Tuning a nanobody against molybdopterin synthase

The target was the catalytic subunit of molybdopterin synthase from Thermodesulfobacteriota, possibly a single domain of it: MFKVISSAEEMPSLDSLIQEINEKAQGKIGLVFSYTGIVREYSRNGTKVKGVRIKVDRDKLAEIIEEAQKLPGIFEVRAFVREGELKVGDYVMRLVGAGDFRDNVINSLTNVLNQIKESVTYKEEIPA

The starting binder was a 112-residue nanobody: EVQLVESGGGLVQAGGSLRLSCVASGIGANLDIMAWYRQPPGNERDWVATILGDGTKYADSVKGRFTVSRDNAKNTLYLQMNSLEPEDTATYYCWDLIKRIWGQGTLVTVSS

Here is the predicted structure of the unmutated complex.
Amino acid sequence: MFKVISSAEEMPSLDSLIQEINEKAQGKIGLVFSYTGIVREYSRNGTKVKGVRIKVDRDKLAEIIEEAQKLPGIFEVRAFVREGELKVGDYVMRLVGAGDFRDNVINSLTNVLNQIKESVTYKEEIPA
Amino acid sequence: EVQLVESGGGLVQAGGSLRLSCVASGIGANLDIMAWYRQPPGNERDWVATILGDGTKYADSVKGRFTVSRDNAKNTLYLQMNSLEPEDTATYYCWDLIKRIWGQGTLVTVSS
């Protein structure tokens, strides 16, 4: 499951996501692994930043998340990606992966995250 | 440019076995995350199996009968198909999940 949310929308809490998935899994998962992306006040090269503008390729996100459900050890992957203009401290993305064993889930979720960053999200930093 | 080429398909009797190969070639070719799909005649493409690192996952319809593996030295992905049934008749494709590239397909026909 995935959702593209506006810059004004609240992201679902990690606690609520974990509880929903664990109840659905009925004993079939051993862990939940998550990533939350946050807008920093500086770029990778140290330049000051006051915000970012994010565009999301929805079709590509849908494909990646559907394929993610088929990765080894995965019970469920959920992604929430914010689109629009975000300020420092705002959440950009929340990615949650639940599954059987630590290596399976961490490896799978890392690959999903990398695919999203490479081909789904387009980030334009707004200089300070 | 990466290319995927499947081979090993053919005509086989029910209960028989086949091993399919998918060779990846070109600059940047690798087999980090790979999958097998199949398309039965006149139907949509169905997922069969995925491999990531040492981990594997199978569709329920093939679990216990099919085994996916790879040889990184040869840039080759394999699908070992045992106890074949007529319902396994399809064109089999390999899929690179990272590069999002399909192979050309190899036809498997399982006769009764």

The target site combined a helical stretch bearing the acidic Glu63 and Glu67, a loop containing Leu71, Pro72 and Ile74, and another helical stretch running from Asn107 to Gln115. Residues are numbered sequentially along each chain, without an antibody numbering scheme. All structures and binding effects here were computed, not measured, and may be mistaken. Each mutant was built from and compared with the reference, the best design up to that point.

The first swap, R100Y, replaced a CDR3 arginine that formed salt bridges with the target's Glu63 and Glu67. Predicted affinity decreased sharply. The mutant had no reliable bound position, probably because neutral tyrosine could not pair with those negative charges.

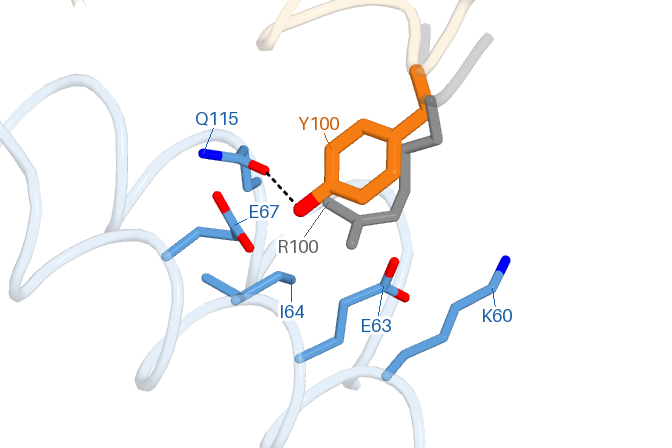
R100Y near target Glu63 and Glu67, with the old side chain gray, the new one orange and target residues blue. In every panel, a dashed line is a polar contact in that particular model; the text counts only contacts that most of the models share.

L97A shortened a CDR3 leucine that rested against the target's Glu67. The predicted effect was strongly negative, and the binding arrangement became uncertain. Alanine's lone methyl group was likely too small to reach the helix.

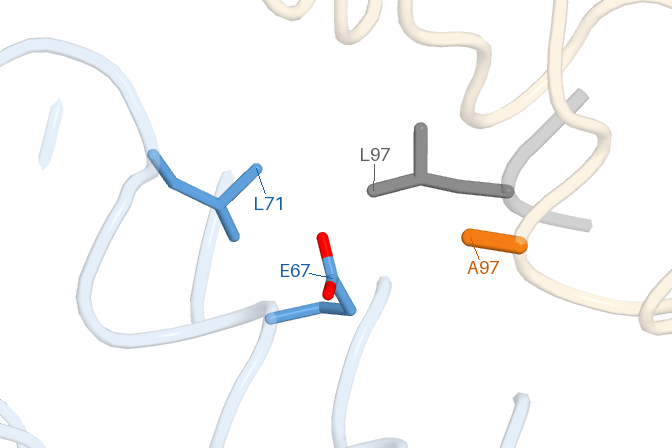
L97A beside target Glu67 and Leu71.

In CDR2, G55F added a ring where glycine had only grazed the target's Pro72 and Asn104. The modelled interaction got much weaker, with no dependable placement of the binder. Such faint original contacts did not explain the loss.

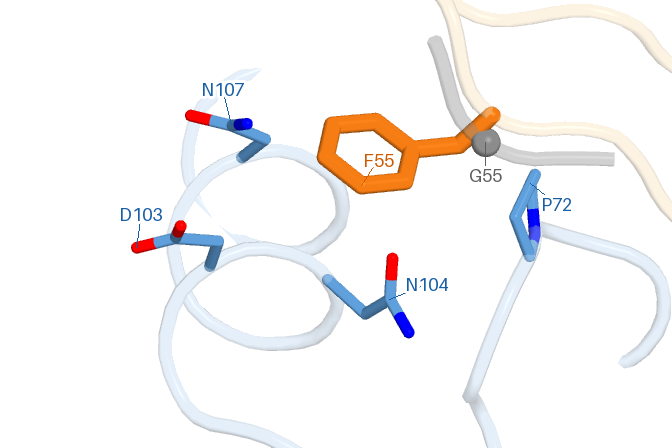
G55F with target Pro72, Asp103, Asn104 and Asn107.

L97Y exchanged the leucine lying against target Glu67 for tyrosine. Predicted affinity increased, and this mutant became the reference. Tyr97 packed on the target's Leu71 and Gln115 and made a backbone hydrogen bond with the latter, while binder Ile98 lost its contact with Gln115. The broad ring plausibly covered more of the surface between the helices.

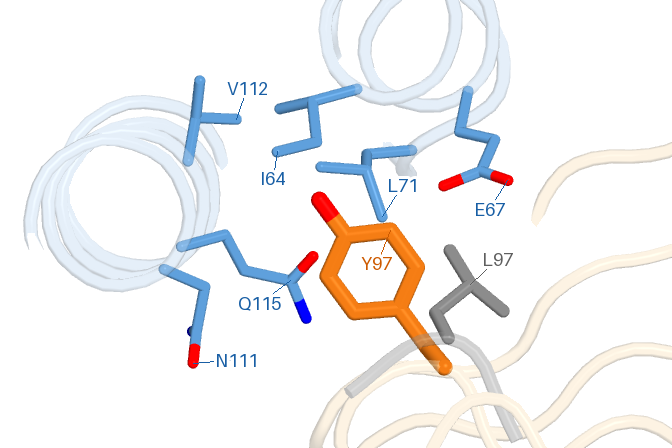
L97Y among target Glu67, Leu71, Asn111 and Gln115.

I33M altered a CDR1 isoleucine that leaned on the target's Asn111. The modelled interaction weakened greatly. Met33 kept that contact and reached target Leu71, but binder Tyr97 traded its packing on Leu71 and Gln115 for Glu67. The longer methionine may have competed with the tyrosine for space.

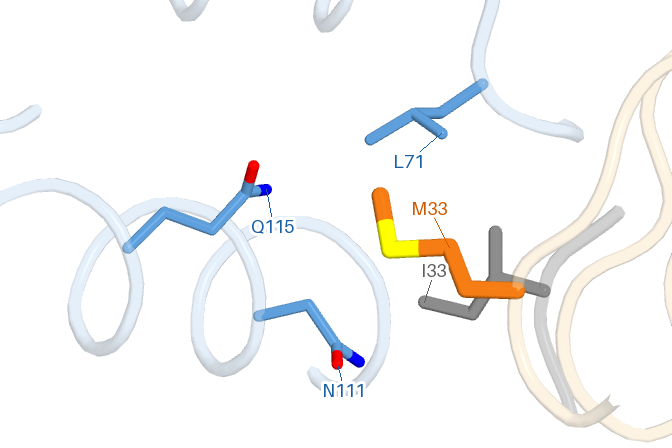
I33M near target Leu71, Asn111 and Gln115.

L52W enlarged a CDR2 leucine that sat against the target's Pro72 and Asn107. The predicted effect was positive, so the swap joined Tyr97 in the reference. Trp52 retained both contacts and added target Ser108, while Tyr97 gained packing on Glu67 and a hydrogen bond to Gln115. Flat aromatic rings stack well against proline, which may have outweighed the packing lost by binder Ile33 on Asn111 and Lys57 on Leu71.

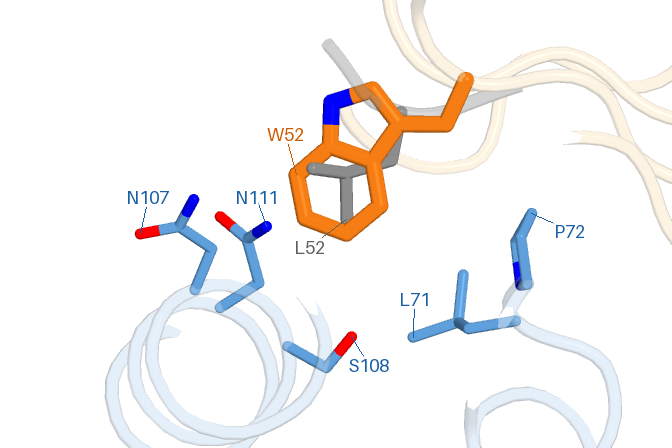
L52W with target Leu71, Pro72, Asn107 and Ser108.

W95R replaced a CDR3 tryptophan that packed on the target's Glu67. The modelled interaction got stronger, and the reference now carried Trp52, Arg95 and Tyr97. Arg95 formed salt bridges with target Glu63 and Glu67, and Trp52 picked up Leu71. Charge pairing apparently more than repaid the loss of binder Tyr97's contacts with Gln115 and Thr50's packing on Pro72.

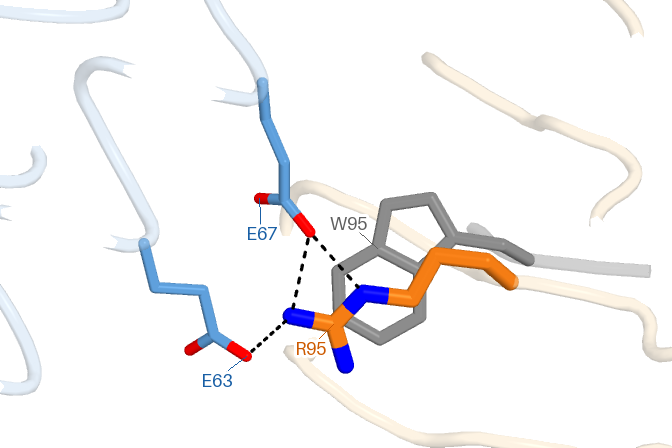
W95R facing target Glu63 and Glu67.

R95Y put tyrosine in place of the arginine bridging target Glu63 and Glu67. Predicted affinity decreased steeply, and no trustworthy complex emerged. The missing charge was a likely cause, though neutral tryptophan had been workable here, perhaps through its larger packing surface.

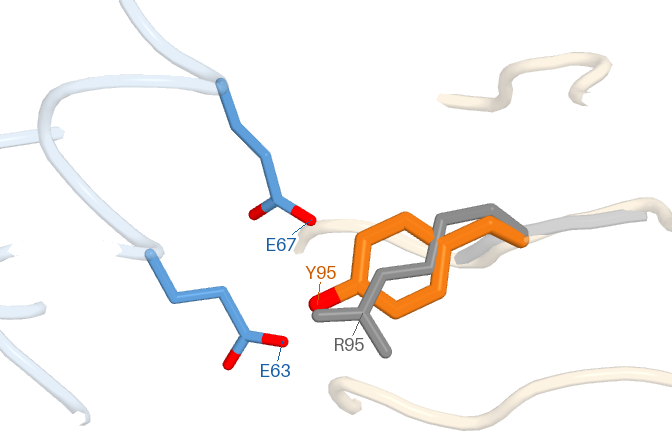
R95Y laid onto the reference pose, with target Glu63 and Glu67.

T56R changed a CDR2 threonine that just brushed the target's Pro72. The predicted effect was negative. Arg56 made the same marginal contact, and binder Tyr97 regained its interactions with target Gln115, so the contacts did not account for the decline. The added charge found no partner.

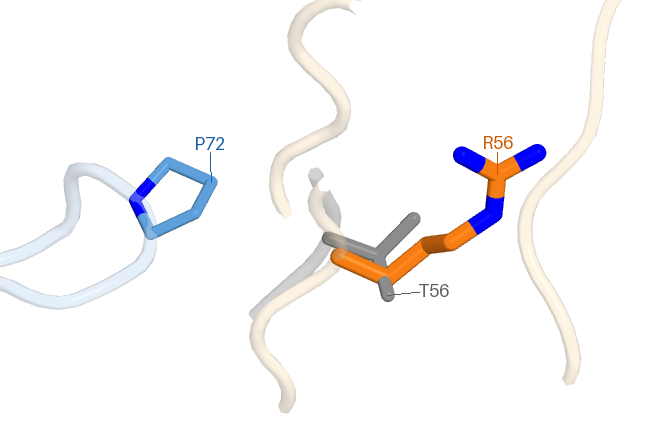
T56R next to target Pro72.

T56S removed a methyl group from that threonine at the edge of target Pro72. Predicted affinity was essentially unchanged, and the reference stayed. Serine also skimmed the proline, while binder Lys57 lost a hydrogen bond to the target's Leu71 backbone. The methyl group seemed to contribute little.

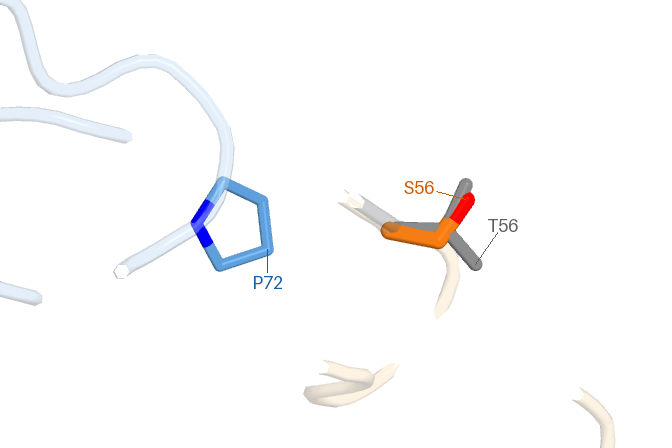
T56S beside target Pro72.

Y97N substituted asparagine for the tyrosine now packed on the target's Glu67 and Leu71. The modelled interaction became far weaker, and the binder's position was left in doubt. Together with the alanine result, this suggested that the position needed a sizeable, largely nonpolar side chain.

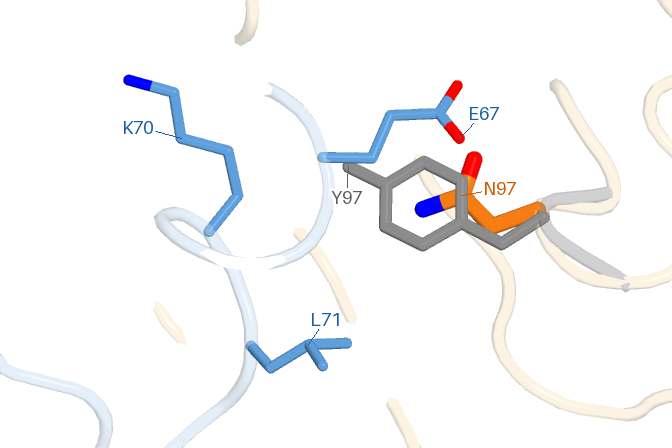
Y97N laid onto the reference pose, with target Glu67, Lys70 and Leu71.

R95S cut back the arginine paired with target Glu63 and Glu67. The predicted effect was heavily negative. Ser95 made no lasting target contact, and binder Lys57 lost its bond to the Leu71 backbone. New hydrogen bonds, from binder Tyr37 to target Glu67 and Lys70 and from Tyr97 to the Ala68 backbone, did not compensate. Serine presumably offered neither the charge nor the reach to engage the glutamates.

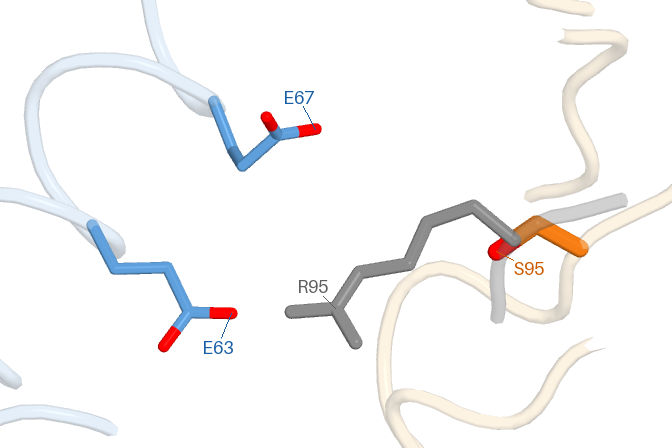
R95S opposite target Glu63 and Glu67.

G55H placed histidine at the glycine that lightly touched target Pro72. The modelled interaction stayed about the same, and the swap was not kept. His55 packed on the proline without evident benefit. A ring could therefore fit here, but phenylalanine had been tried in the starting design, so the contrast could reflect either the side chain or its surroundings.

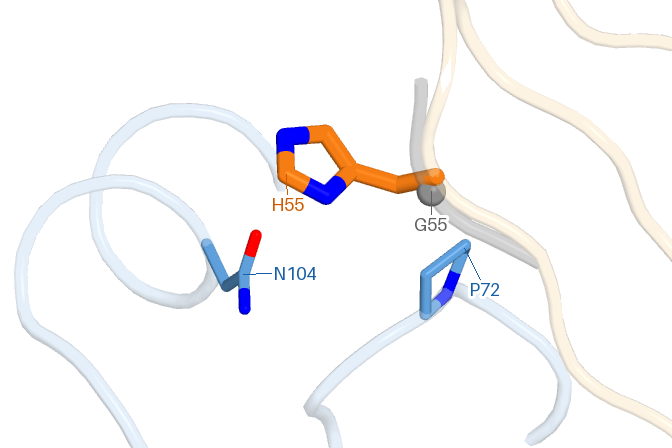
G55H near target Pro72 and Asn104.

T56Y introduced a ring at the threonine bordering target Pro72. The predicted effect was neutral, leaving the reference in place. Tyr56 scarcely met the proline, and binder Lys57 again lost its bond to the Leu71 backbone. With serine and tyrosine both tolerated, arginine's penalty may have come from charge rather than size.

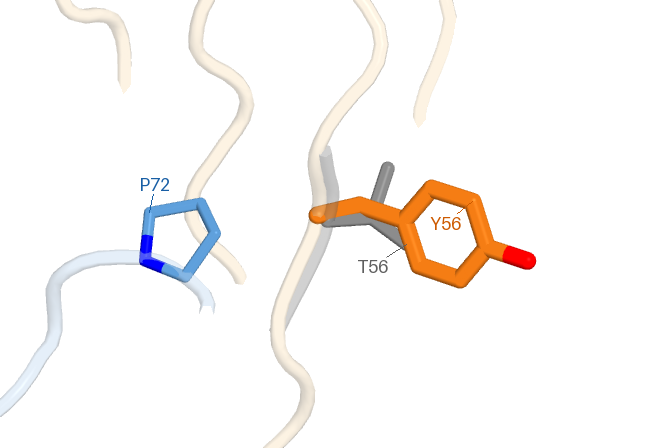
T56Y alongside target Pro72.

R100K preserved the positive charge of an arginine that by now bridged only to target Glu63. Predicted affinity decreased. Lys100 paired instead with the target's Glu67 and hydrogen-bonded to Gln115. Charge alone was apparently insufficient, and arginine's longer reach and forked tip may have suited Glu63 better.

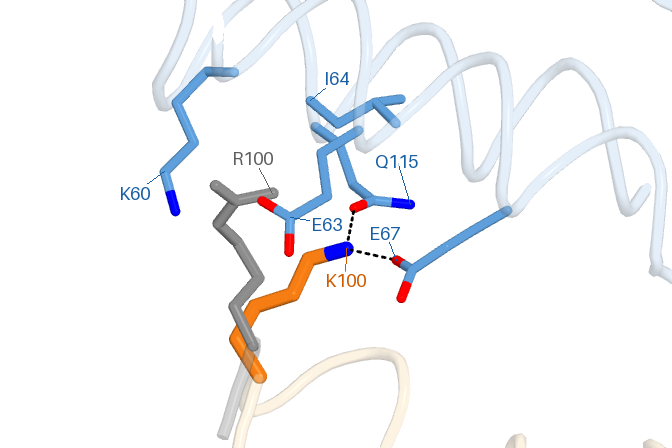
R100K among target Glu63, Glu67 and Gln115.

K57F replaced a CDR2 lysine that hydrogen-bonded to the backbone of target Gln69, Leu71 and Ile74 and packed on Lys70 and Pro72. The modelled interaction got much weaker, and no convincing bound arrangement remained. Lysine's amino group can donate hydrogen bonds to backbone carbonyls, a likely anchor that phenylalanine could not supply.

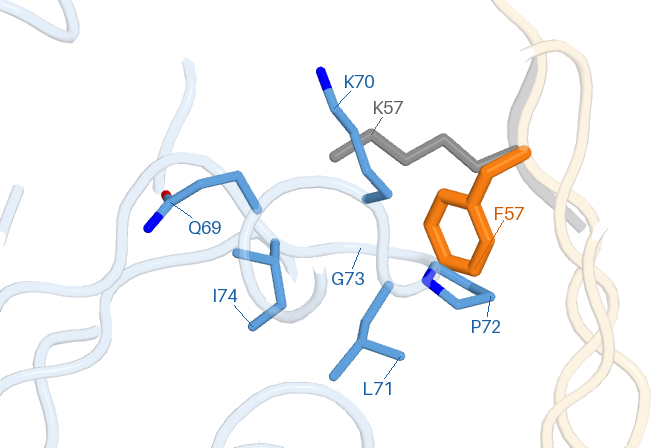
K57F laid onto the reference pose, with target residues Gln69 through Ile74.

T50G removed a CDR2 side chain at a position hydrogen-bonded to the backbone of target Lys70. Predicted affinity decreased drastically, and the binder could not be placed with confidence. Losing the hydroxyl probably broke that bond, and glycine may also have loosened the binder's backbone.

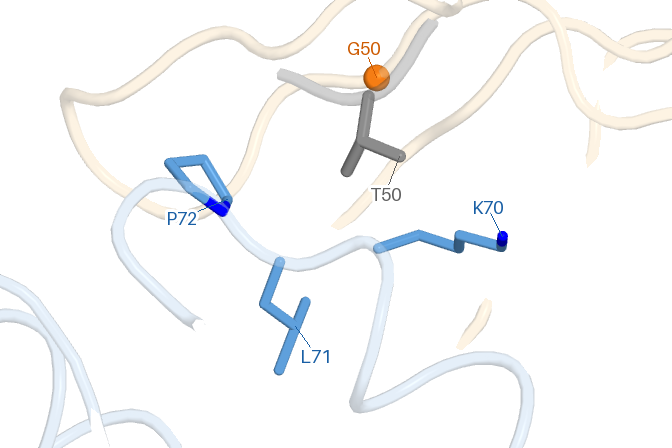
T50G laid onto the reference pose, with target Lys70, Leu71 and Pro72.

The best design overall carried L52W, W95R and L97Y. Its interface was modelled with confidence, and its predicted binding was far stronger than that of the starting nanobody. Its sequence was: EVQLVESGGGLVQAGGSLRLSCVASGIGANLDIMAWYRQPPGNERDWVATIWGDGTKYADSVKGRFTVSRDNAKNTLYLQMNSLEPEDTATYYCRDYIKRIWGQGTLVTVSS

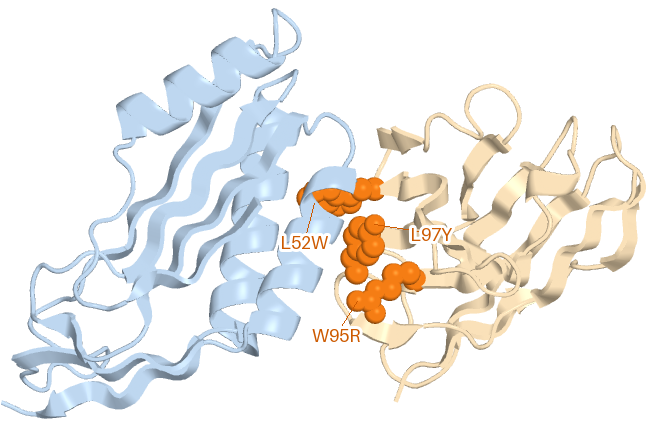
The final complex, with the target pale blue, the binder pale orange and the side chains that differ from the start as orange spheres.

For this target, the predictions favored arginines at binder positions 95 and 100 facing the acidic patch of Glu63 and Glu67. They favored large aromatics around the target's Leu71, with Trp52 extending over Pro72, Asn107 and Ser108, and Tyr97 toward Glu67. They also favored keeping binder Thr50 and Lys57 as hydrogen-bond donors to the target backbone between Gln69 and Ile74. Binder Ile33 on Leu71 and the untested framework Trp47 on Lys70 completed the interface.

The predictions argued against replacing either arginine, even with lysine at 100, and against small side chains at 97, methionine at 33, or loss of the donors at 50 and 57. Binder positions 55 and 56 offered no predicted gain, and phenylalanine at 55 and arginine at 56 were unfavorable where tried.